# An antibody Fv against Pseudomonas prophage PssSM-01

A helical tryptophan, with a tyrosine beside it in the adjoining loop, marks this site on the Pseudomonas prophage protein PssSM-01. All structures and binding outcomes here are computed, and none has been tested by experiment.

Target: MSKITIKLELDELQAQHYLLWLTSQYEVTMADIWYSDRYRNVPSGQRAPKVLEDLPYLAGICKTRSELKKQLVVTAAEHVQ

Starting design: VH: EVQLQQSGPELVKPGASVKMSCKASGYTFTDHFMHWVKQKPGQGLEWIGFINIKKDSTKYNEKFKGKATLTSDKSSSTAYMELSSLTSKDSAVYYCARALYGSYAMDYWGQGTTLTVSS VL: DVLMTQTPLSLPVSLGDQASISCRSSQSVTEEDLEGFFEWYLQKPGQSPKLLIYKVSDRYSGVPDRFSGSGSGTDFTLKISRVEAEDLGVYYCFQSFHDPPTFGGGTKLEIK

The two are predicted to dock like this:
Amino acid sequence: MSKITIKLELDELQAQHYLLWLTSQYEVTMADIWYSDRYRNVPSGQRAPKVLEDLPYLAGICKTRSELKKQLVVTAAEHVQ
Amino acid sequence: EVQLQQSGPELVKPGASVKMSCKASGYTFTDHFMHWVKQKPGQGLEWIGFINIKKDSTKYNEKFKGKATLTSDKSSSTAYMELSSLTSKDSAVYYCARALYGSYAMDYWGQGTTLTVSS
Amino acid sequence: DVLMTQTPLSLPVSLGDQASISCRSSQSVTEEDLEGFFEWYLQKPGQSPKLLIYKVSDRYSGVPDRFSGSGSGTDFTLKISRVEAEDLGVYYCFQSFHDPPTFGGGTKLEIK
Repeated sequence: MSKITIKLELDELQAQHYLLWLTSQYEVTMADIWYSDRYRNVPSGQRAPKVLEDLPYLAGICKTRSELKKQLVVTAAEHVQ
Repeated sequence: EVQLQQSGPELVKPGASVKMSCKASGYTFTDHFMHWVKQKPGQGLEWIGFINIKKDSTKYNEKFKGKATLTSDKSSSTAYMELSSLTSKDSAVYYCARALYGSYAMDYWGQGTTLTVSS
Repeated sequence: DVLMTQTPLSLPVSLGDQASISCRSSQSVTEEDLEGFFEWYLQKPGQSPKLLIYKVSDRYSGVPDRFSGSGSGTDFTLKISRVEAEDLGVYYCFQSFHDPPTFGGGTKLEIK
């Protein structure tokens, strides 16, 4: 599977709101599924791979949130002046 | 200000049941799961289960199935836990704890309800 | 059940010292492409637990930056760079990756 790299420019408000929205989507989805009957009884060590197979966008959300959090810290430091 | 106000101490005899409450304020009650946690005196913490208040669905630690029953009343913003067939092993402090937006991280905790089961 | 072993059981410190608390799980409790299964809590004497760190390393709102969490898989660490009196109490790690979710046994941070 090839890797895709994207570069985006968001203003600070757009990035903050997007981070909040992504956080909400990830947390609501994970809360709904992780202990659901479909996944709760999956053998140890197989639950996460099965979730990521069924819902691969969760990995994308985690990676995007991590980068947004990192970049927003850098931006806040630049606005101290 | 988010607050979880739990009901007062209970002293009960073995074999009885008790229903304790957790009244929430300062946030939208249905937007957060409510967890329940047991702490025996001088010991650690044990997860009992949670209730998804919006969906009115529950998940239990297998240890507590048949022992604990989690319910809620949306109109009073109050979560409940009933413990049945009490024994001395059920003597503990019981906490309710609000989930951080549908996660298992528990960001606000009630003050605890002390249950003493004695003959 | 996943066993969460904390070390040390008791950690005596002087104010201003750095403190390090370890939590080791009997099975991996993280996944590279998912998050939100590991937390640290502090229970001060006579109080309810309070959330310090979630997602292994994210500080909860209002938690001072002298607290930092790290780790993955089976090995996790909470560090306090300069201990203050308000930091005293029992620290618990928590995992929700495996059913049932489980807490560590606790580490008591206390003054020498």

Numbering is sequential along each chain. Binder residues are labelled VH or VL, and unlabelled residues belong to the target. Each variant is built on, and compared with, the best so far, called the working design.

## VL D33Y, L34V, E35I and F97M

Q: VL D33 contacts L52 and A59, VL L34 nestles among Y26, M30, W34, A48, L52 and L58, VL E35 pairs with R65, and VL F97 lies against W34 and A48. What do these swaps do?

A: Predicted binding is essentially unchanged, and the starting design stays. VL V34 reaches only W34 and the R65 salt bridge disappears. VL M97 retains W34, while the backbone of VL Y33 hydrogen-bonds to Y26, perhaps compensating.

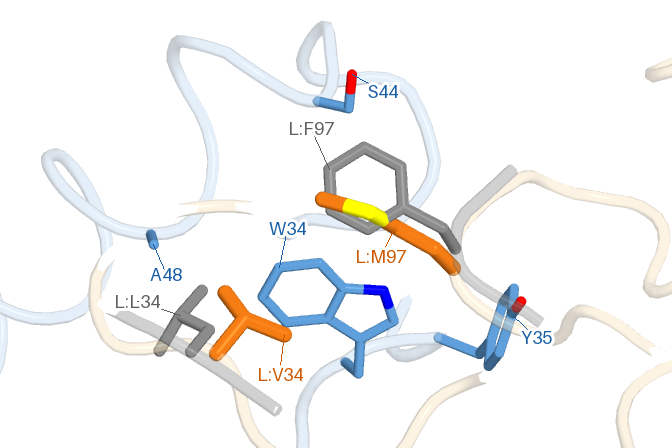
VL L34V and F97M near W34, Y35, S44 and A48, with the old binder overlaid on the new pose (old side chains gray, new orange, target blue). Throughout, dashed lines are the polar contacts of just the one model drawn; the text follows the consensus of the predictions, so the two can differ.

## VL D99T

Q: VL D99 rests against Y35 and forms a salt bridge with R40. How does threonine fare?

A: The modelled interface deteriorates. VL T99 hydrogen-bonds to the R40 backbone, but loses the salt bridge and the Y35 contact. A neutral hydroxyl probably cannot replace a carboxylate beside arginine.

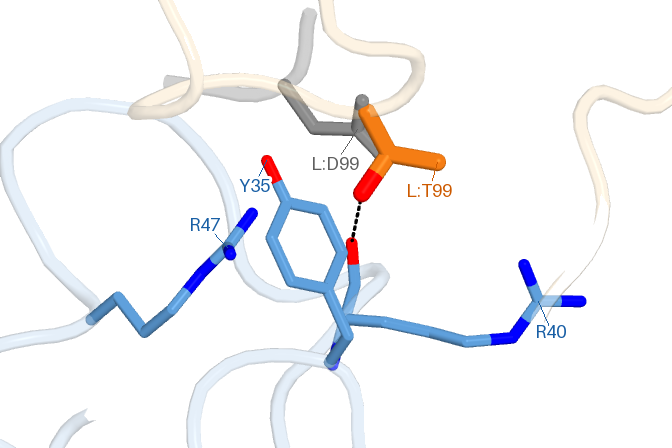
VL D99T with Y35, R40 and R47.

## VH F33Y with VL D33W, H98W and D99N

Q: VH F33 touches A31, VL D33 meets L52 and A59, the VL H98 backbone bonds to Y35, and VL D99 pairs with R40. What follows these swaps?

A: The predicted loss is large, and no reliable pose emerges. Added bulk and removal of the charge facing R40 may both contribute.

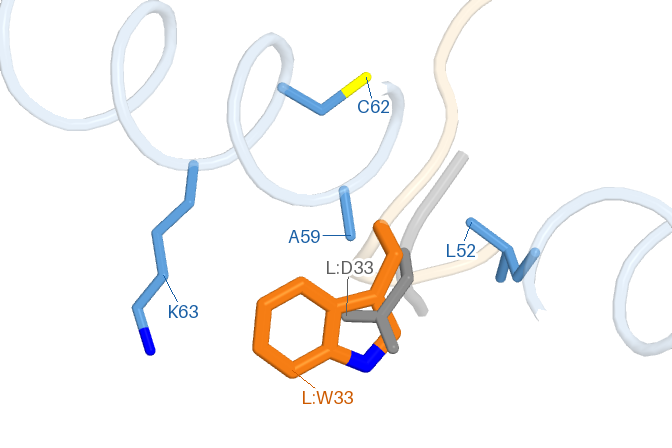
VL D33W with L52, A59, C62 and K63.

## VH L100F and Y101H with VL F37D and F97L

Q: VH L100 has no stable contact and VH Y101 grazes E27, while VL F37 covers M30 and W34 and VL F97 also leans on W34. How does this variant compare?

A: Predicted binding is sharply reduced, with no dependable pose. Replacing both phenylalanines around W34, one with a charged group, is a plausible cause.

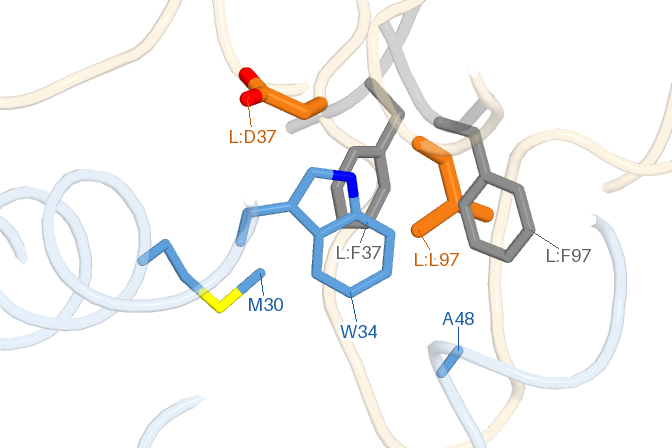
VL F97L and F37D with M30, W34 and A48.

## VH G102N with VL S96K, F97L and P101A

Q: VH G102 brushes E27 and A31. The backbone of VL S96 bonds to W34 and Y35, VL F97 lies against W34, and VL P101 against Y35. What happens when all four change?

A: Predicted binding is reduced and the pose becomes uncertain. Backbone bonds depend on loop shape, which a long lysine or the removal of proline could disturb.

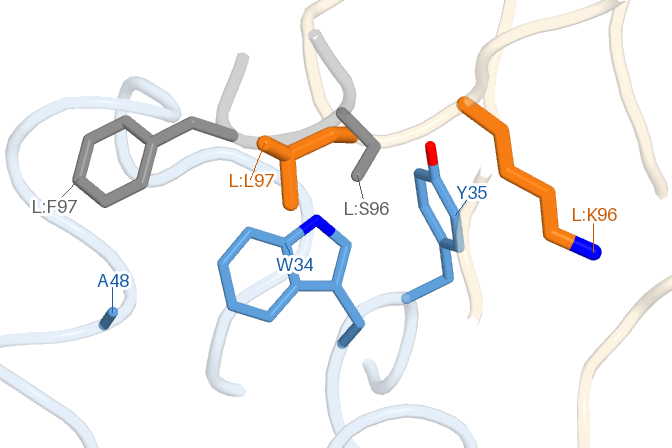
VL F97L and S96K with W34, Y35 and A48.

## VH Y104F and D107A with VL E31N and E35K

Q: VH Y104 sits against Y35, VH D107 has no lasting contact, VL E31 touches A48 and L52, and VL E35 pairs with R65. What is the result?

A: It is a predicted loss, without a trustworthy pose. Three acidic side chains go at once, but the contacts cannot show which swap is responsible.

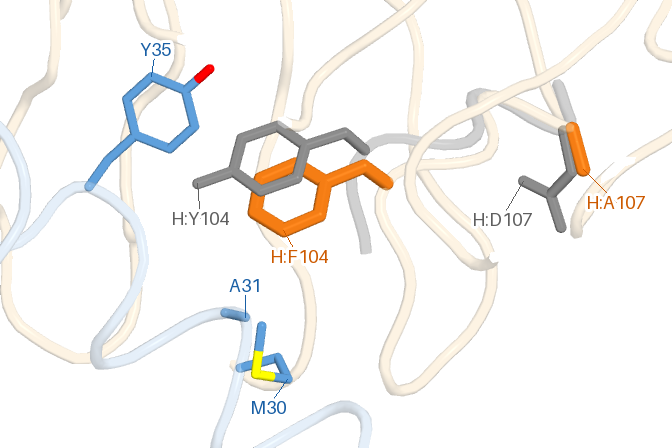
VH Y104F and D107A near M30, A31 and Y35, with the variant overlaid on the earlier pose.

## VH Y101S

Q: VH Y101 only skims E27. What does serine do here?

A: Predicted binding holds level, and the swap is not kept. Serine skims E27 too, suggesting the ring contributes little in this design.

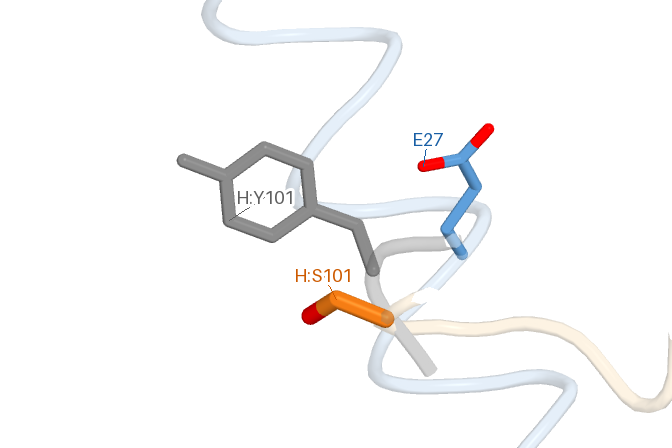
VH Y101S beside E27.

## VL Q27I, E35V, F37M and S96N

Q: VL Q27 hydrogen-bonds to S44, VL E35 pairs with R65, VL F37 covers M30 and W34, and the VL S96 backbone bonds to W34 and Y35. How do the replacements fare?

A: The modelled interface deteriorates badly, leaving no credible pose. The first variant tolerated losing the S44 bond and R65 salt bridge, so suspicion falls more on VL F37M and S96N.

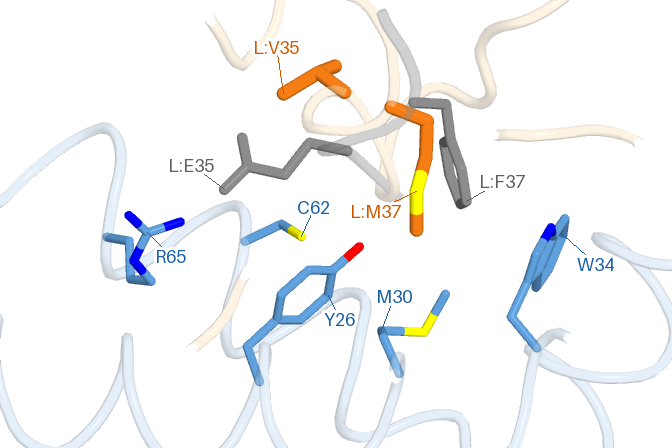
VL E35V and F37M near Y26, M30, W34, C62 and R65, with the variant overlaid on the earlier pose.

## VH F33W and S103H with VL F37L and D58N

Q: VH F33 touches A31 and VH S103 grazes it. VL F37 covers M30 and W34, and VL D58 pairs with K69. What do these swaps bring?

A: They bring a large predicted loss and no settled pose. Crowding at A31, a lost salt bridge or removal of the VL F37 ring could each matter.

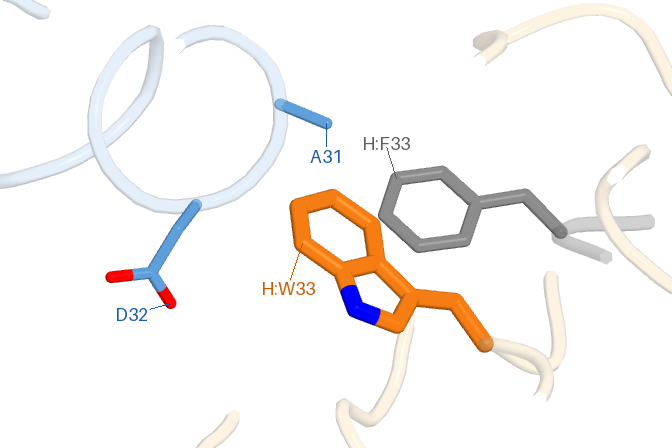
VH F33W with A31 and D32.

## VL L34M

Q: VL L34 occupies the largely hydrophobic patch of Y26, M30, W34, A48, L52 and L58. How does methionine compare?

A: Predicted binding is improved, and this becomes the working design. VL M34 keeps M30, W34, A48 and L52, while the VL D33 backbone gains a bond to Y26 and VL H98 reaches S44. The flexible, unbranched side chain may let the loops settle better.

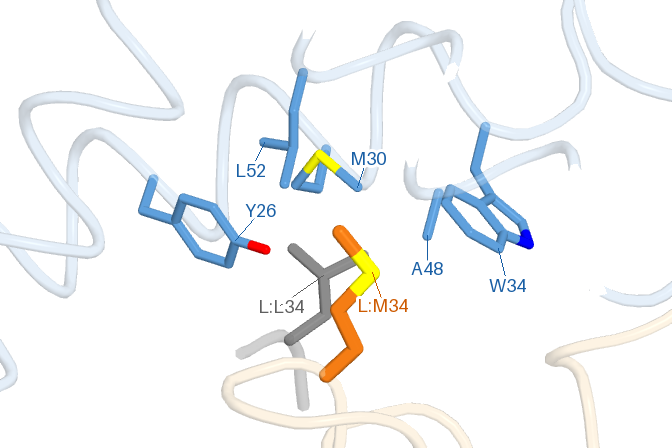
VL L34M near Y26, M30, W34, A48 and L52, with the old binder overlaid on the new pose.

## VH K59T with VL K55L, F97Q and H98N

Q: VH K59 now touches Y35 and R40, VL K55 pairs with E27, VL F97 lies against W34, and VL H98 contacts Y35 and S44. What do these swaps change?

A: Predicted binding is reduced. VH T59 keeps both neighbours, but VL L55 cannot form the salt bridge, VL Q97 holds W34 only by a backbone bond, and VL N98 makes glancing contact. These losses apparently outweigh new hydrogen bonds from VH S103 and VH Y104.

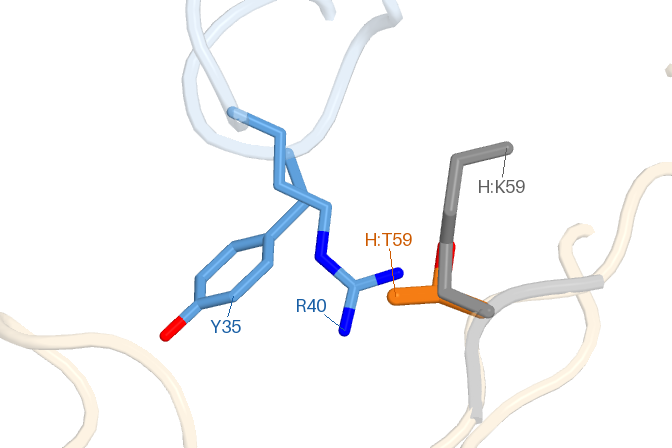
VH K59T near Y35 and R40, with the old binder overlaid on the new pose.

## VL G36N

Q: VL G36 has no persistent target contact. What does adding a side chain do?

A: The modelled interface is about as good as before, so glycine stays. VL N36 only brushes E27, probably too lightly to matter.

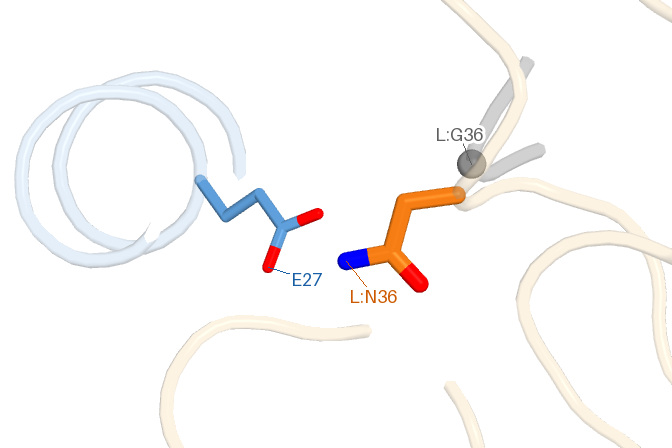
VL G36N beside E27.

## VH Y104R

Q: VH Y104 now fits against A31, W34 and Y35 and hydrogen-bonds to the A31 backbone. How does arginine fare?

A: This single swap causes a large predicted loss, and no reliable pose remains. A flexible, charged side chain likely suits this nonpolar, aromatic surface poorly.

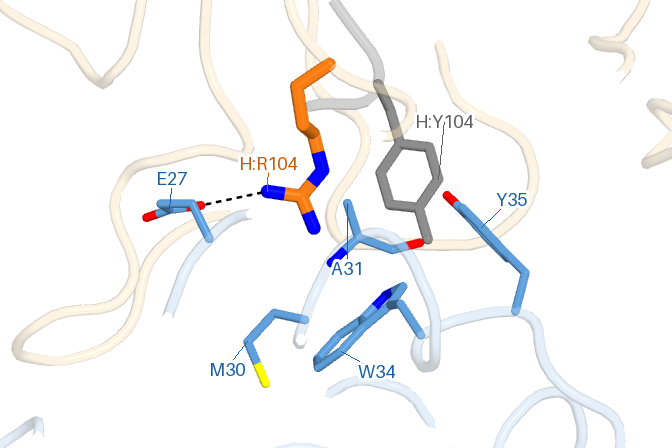
VH Y104R with E27, M30, A31, W34 and Y35.

## VH K59M and Y104F with VL D33N and E35K

Q: VH K59 touches Y35 and R40, VH Y104 contacts A31, W34 and Y35, VL D33 meets Y26 and C62, and VL E35 no longer has a steady partner. What is the outcome?

A: The modelled interface improves greatly, making this the working design. VH F104 keeps the ring's packing without the hydroxyl, and VH M59 retains Y35 while removing a positive charge near R40. VL N33 rests on Y26 and C62 and bonds through its backbone to R65, while VL K35 has no stable contact. No one swap can be credited, and VH Y104F and VL E35K also appeared in an earlier predicted loss, so context seems to matter.

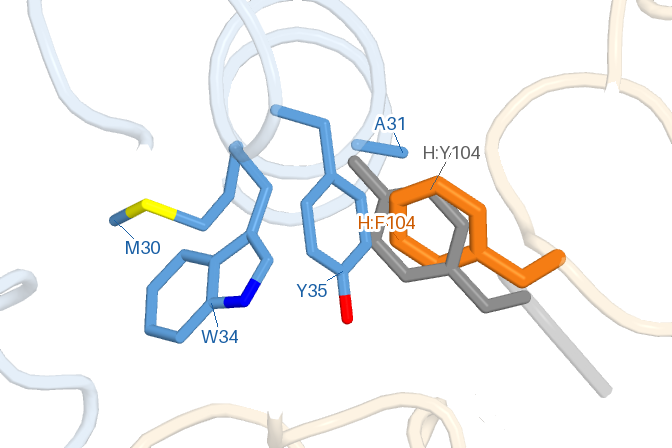
VH Y104F with M30, A31, W34 and Y35.

## VH F33Y and M59D with VL S96V and F97M

Q: VH F33 grazes A31 and D32, VH M59 lies against Y35, the VL S96 backbone bonds to Y35, and VL F97 spans W34, S44 and G45. How does this set fare?

A: Predicted binding falls steeply, and the working design stays. VH Y33 bonds to the D32 backbone, VH D59 pairs with R40, and VL V96 adds packing against Y35. However, VH D59 loses Y35, and VL M97 keeps only W34. Methionine was tolerated there in the first variant, so any cost may depend on the newer S44 and G45 contacts.

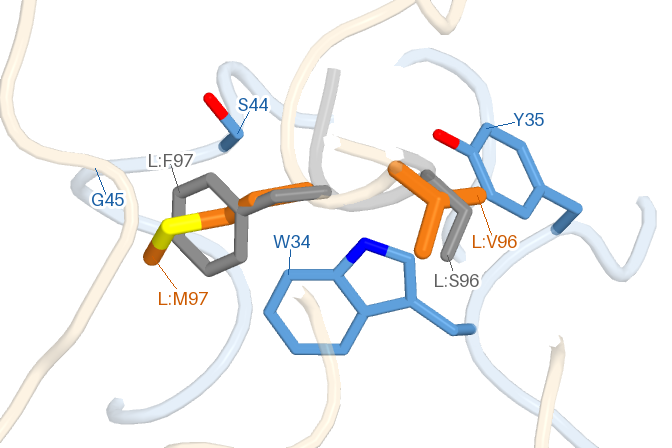
VL F97M and S96V with W34, Y35, S44 and G45.

## The resulting design

The best design carries VH K59M and Y104F with VL D33N, L34M and E35K. Its modelled interface is confident and far better than the starting one.

Final design: VH: EVQLQQSGPELVKPGASVKMSCKASGYTFTDHFMHWVKQKPGQGLEWIGFINIKKDSTMYNEKFKGKATLTSDKSSSTAYMELSSLTSKDSAVYYCARALYGSFAMDYWGQGTTLTVSS VL: DVLMTQTPLSLPVSLGDQASISCRSSQSVTEENMKGFFEWYLQKPGQSPKLLIYKVSDRYSGVPDRFSGSGSGTDFTLKISRVEAEDLGVYYCFQSFHDPPTFGGGTKLEIK

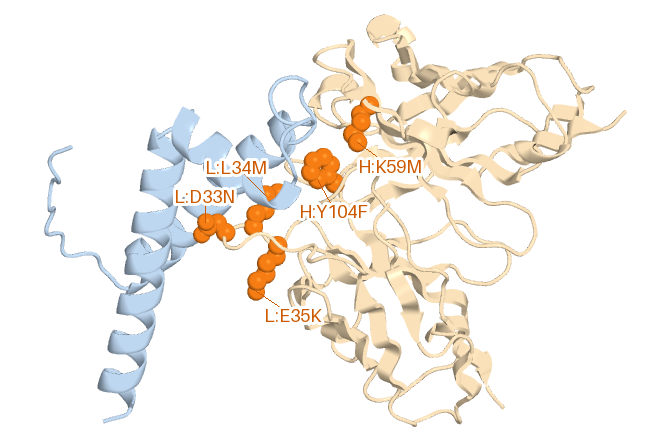
The whole final complex, with the target pale blue, the binder pale orange and side chains that differ from the start as orange spheres.

## What this target wants

The predictions favor nonpolar cover for W34 and Y35: an aromatic ring at VH 104, phenylalanines at VL 37 and 97, and VH M59 and VL P101 against Y35. The backbone of VL 96 to 98 supplies hydrogen bonds to the same pair. Beside Y26 and M30, methionine is favored over leucine at VL 34.

Around this core, the predictions favor an acid at VL 99 for R40, and the best design keeps VH K55 against D32 and VL K55 against E27. VH 101 and VL 36 appear more tolerant.

Single swaps argue against arginine at VH 104 and threonine at VL 99. Enlarging VH F33 or replacing VL F37 or VL S96 always accompanies a predicted loss, though only in combined swaps, so those cautions are less certain.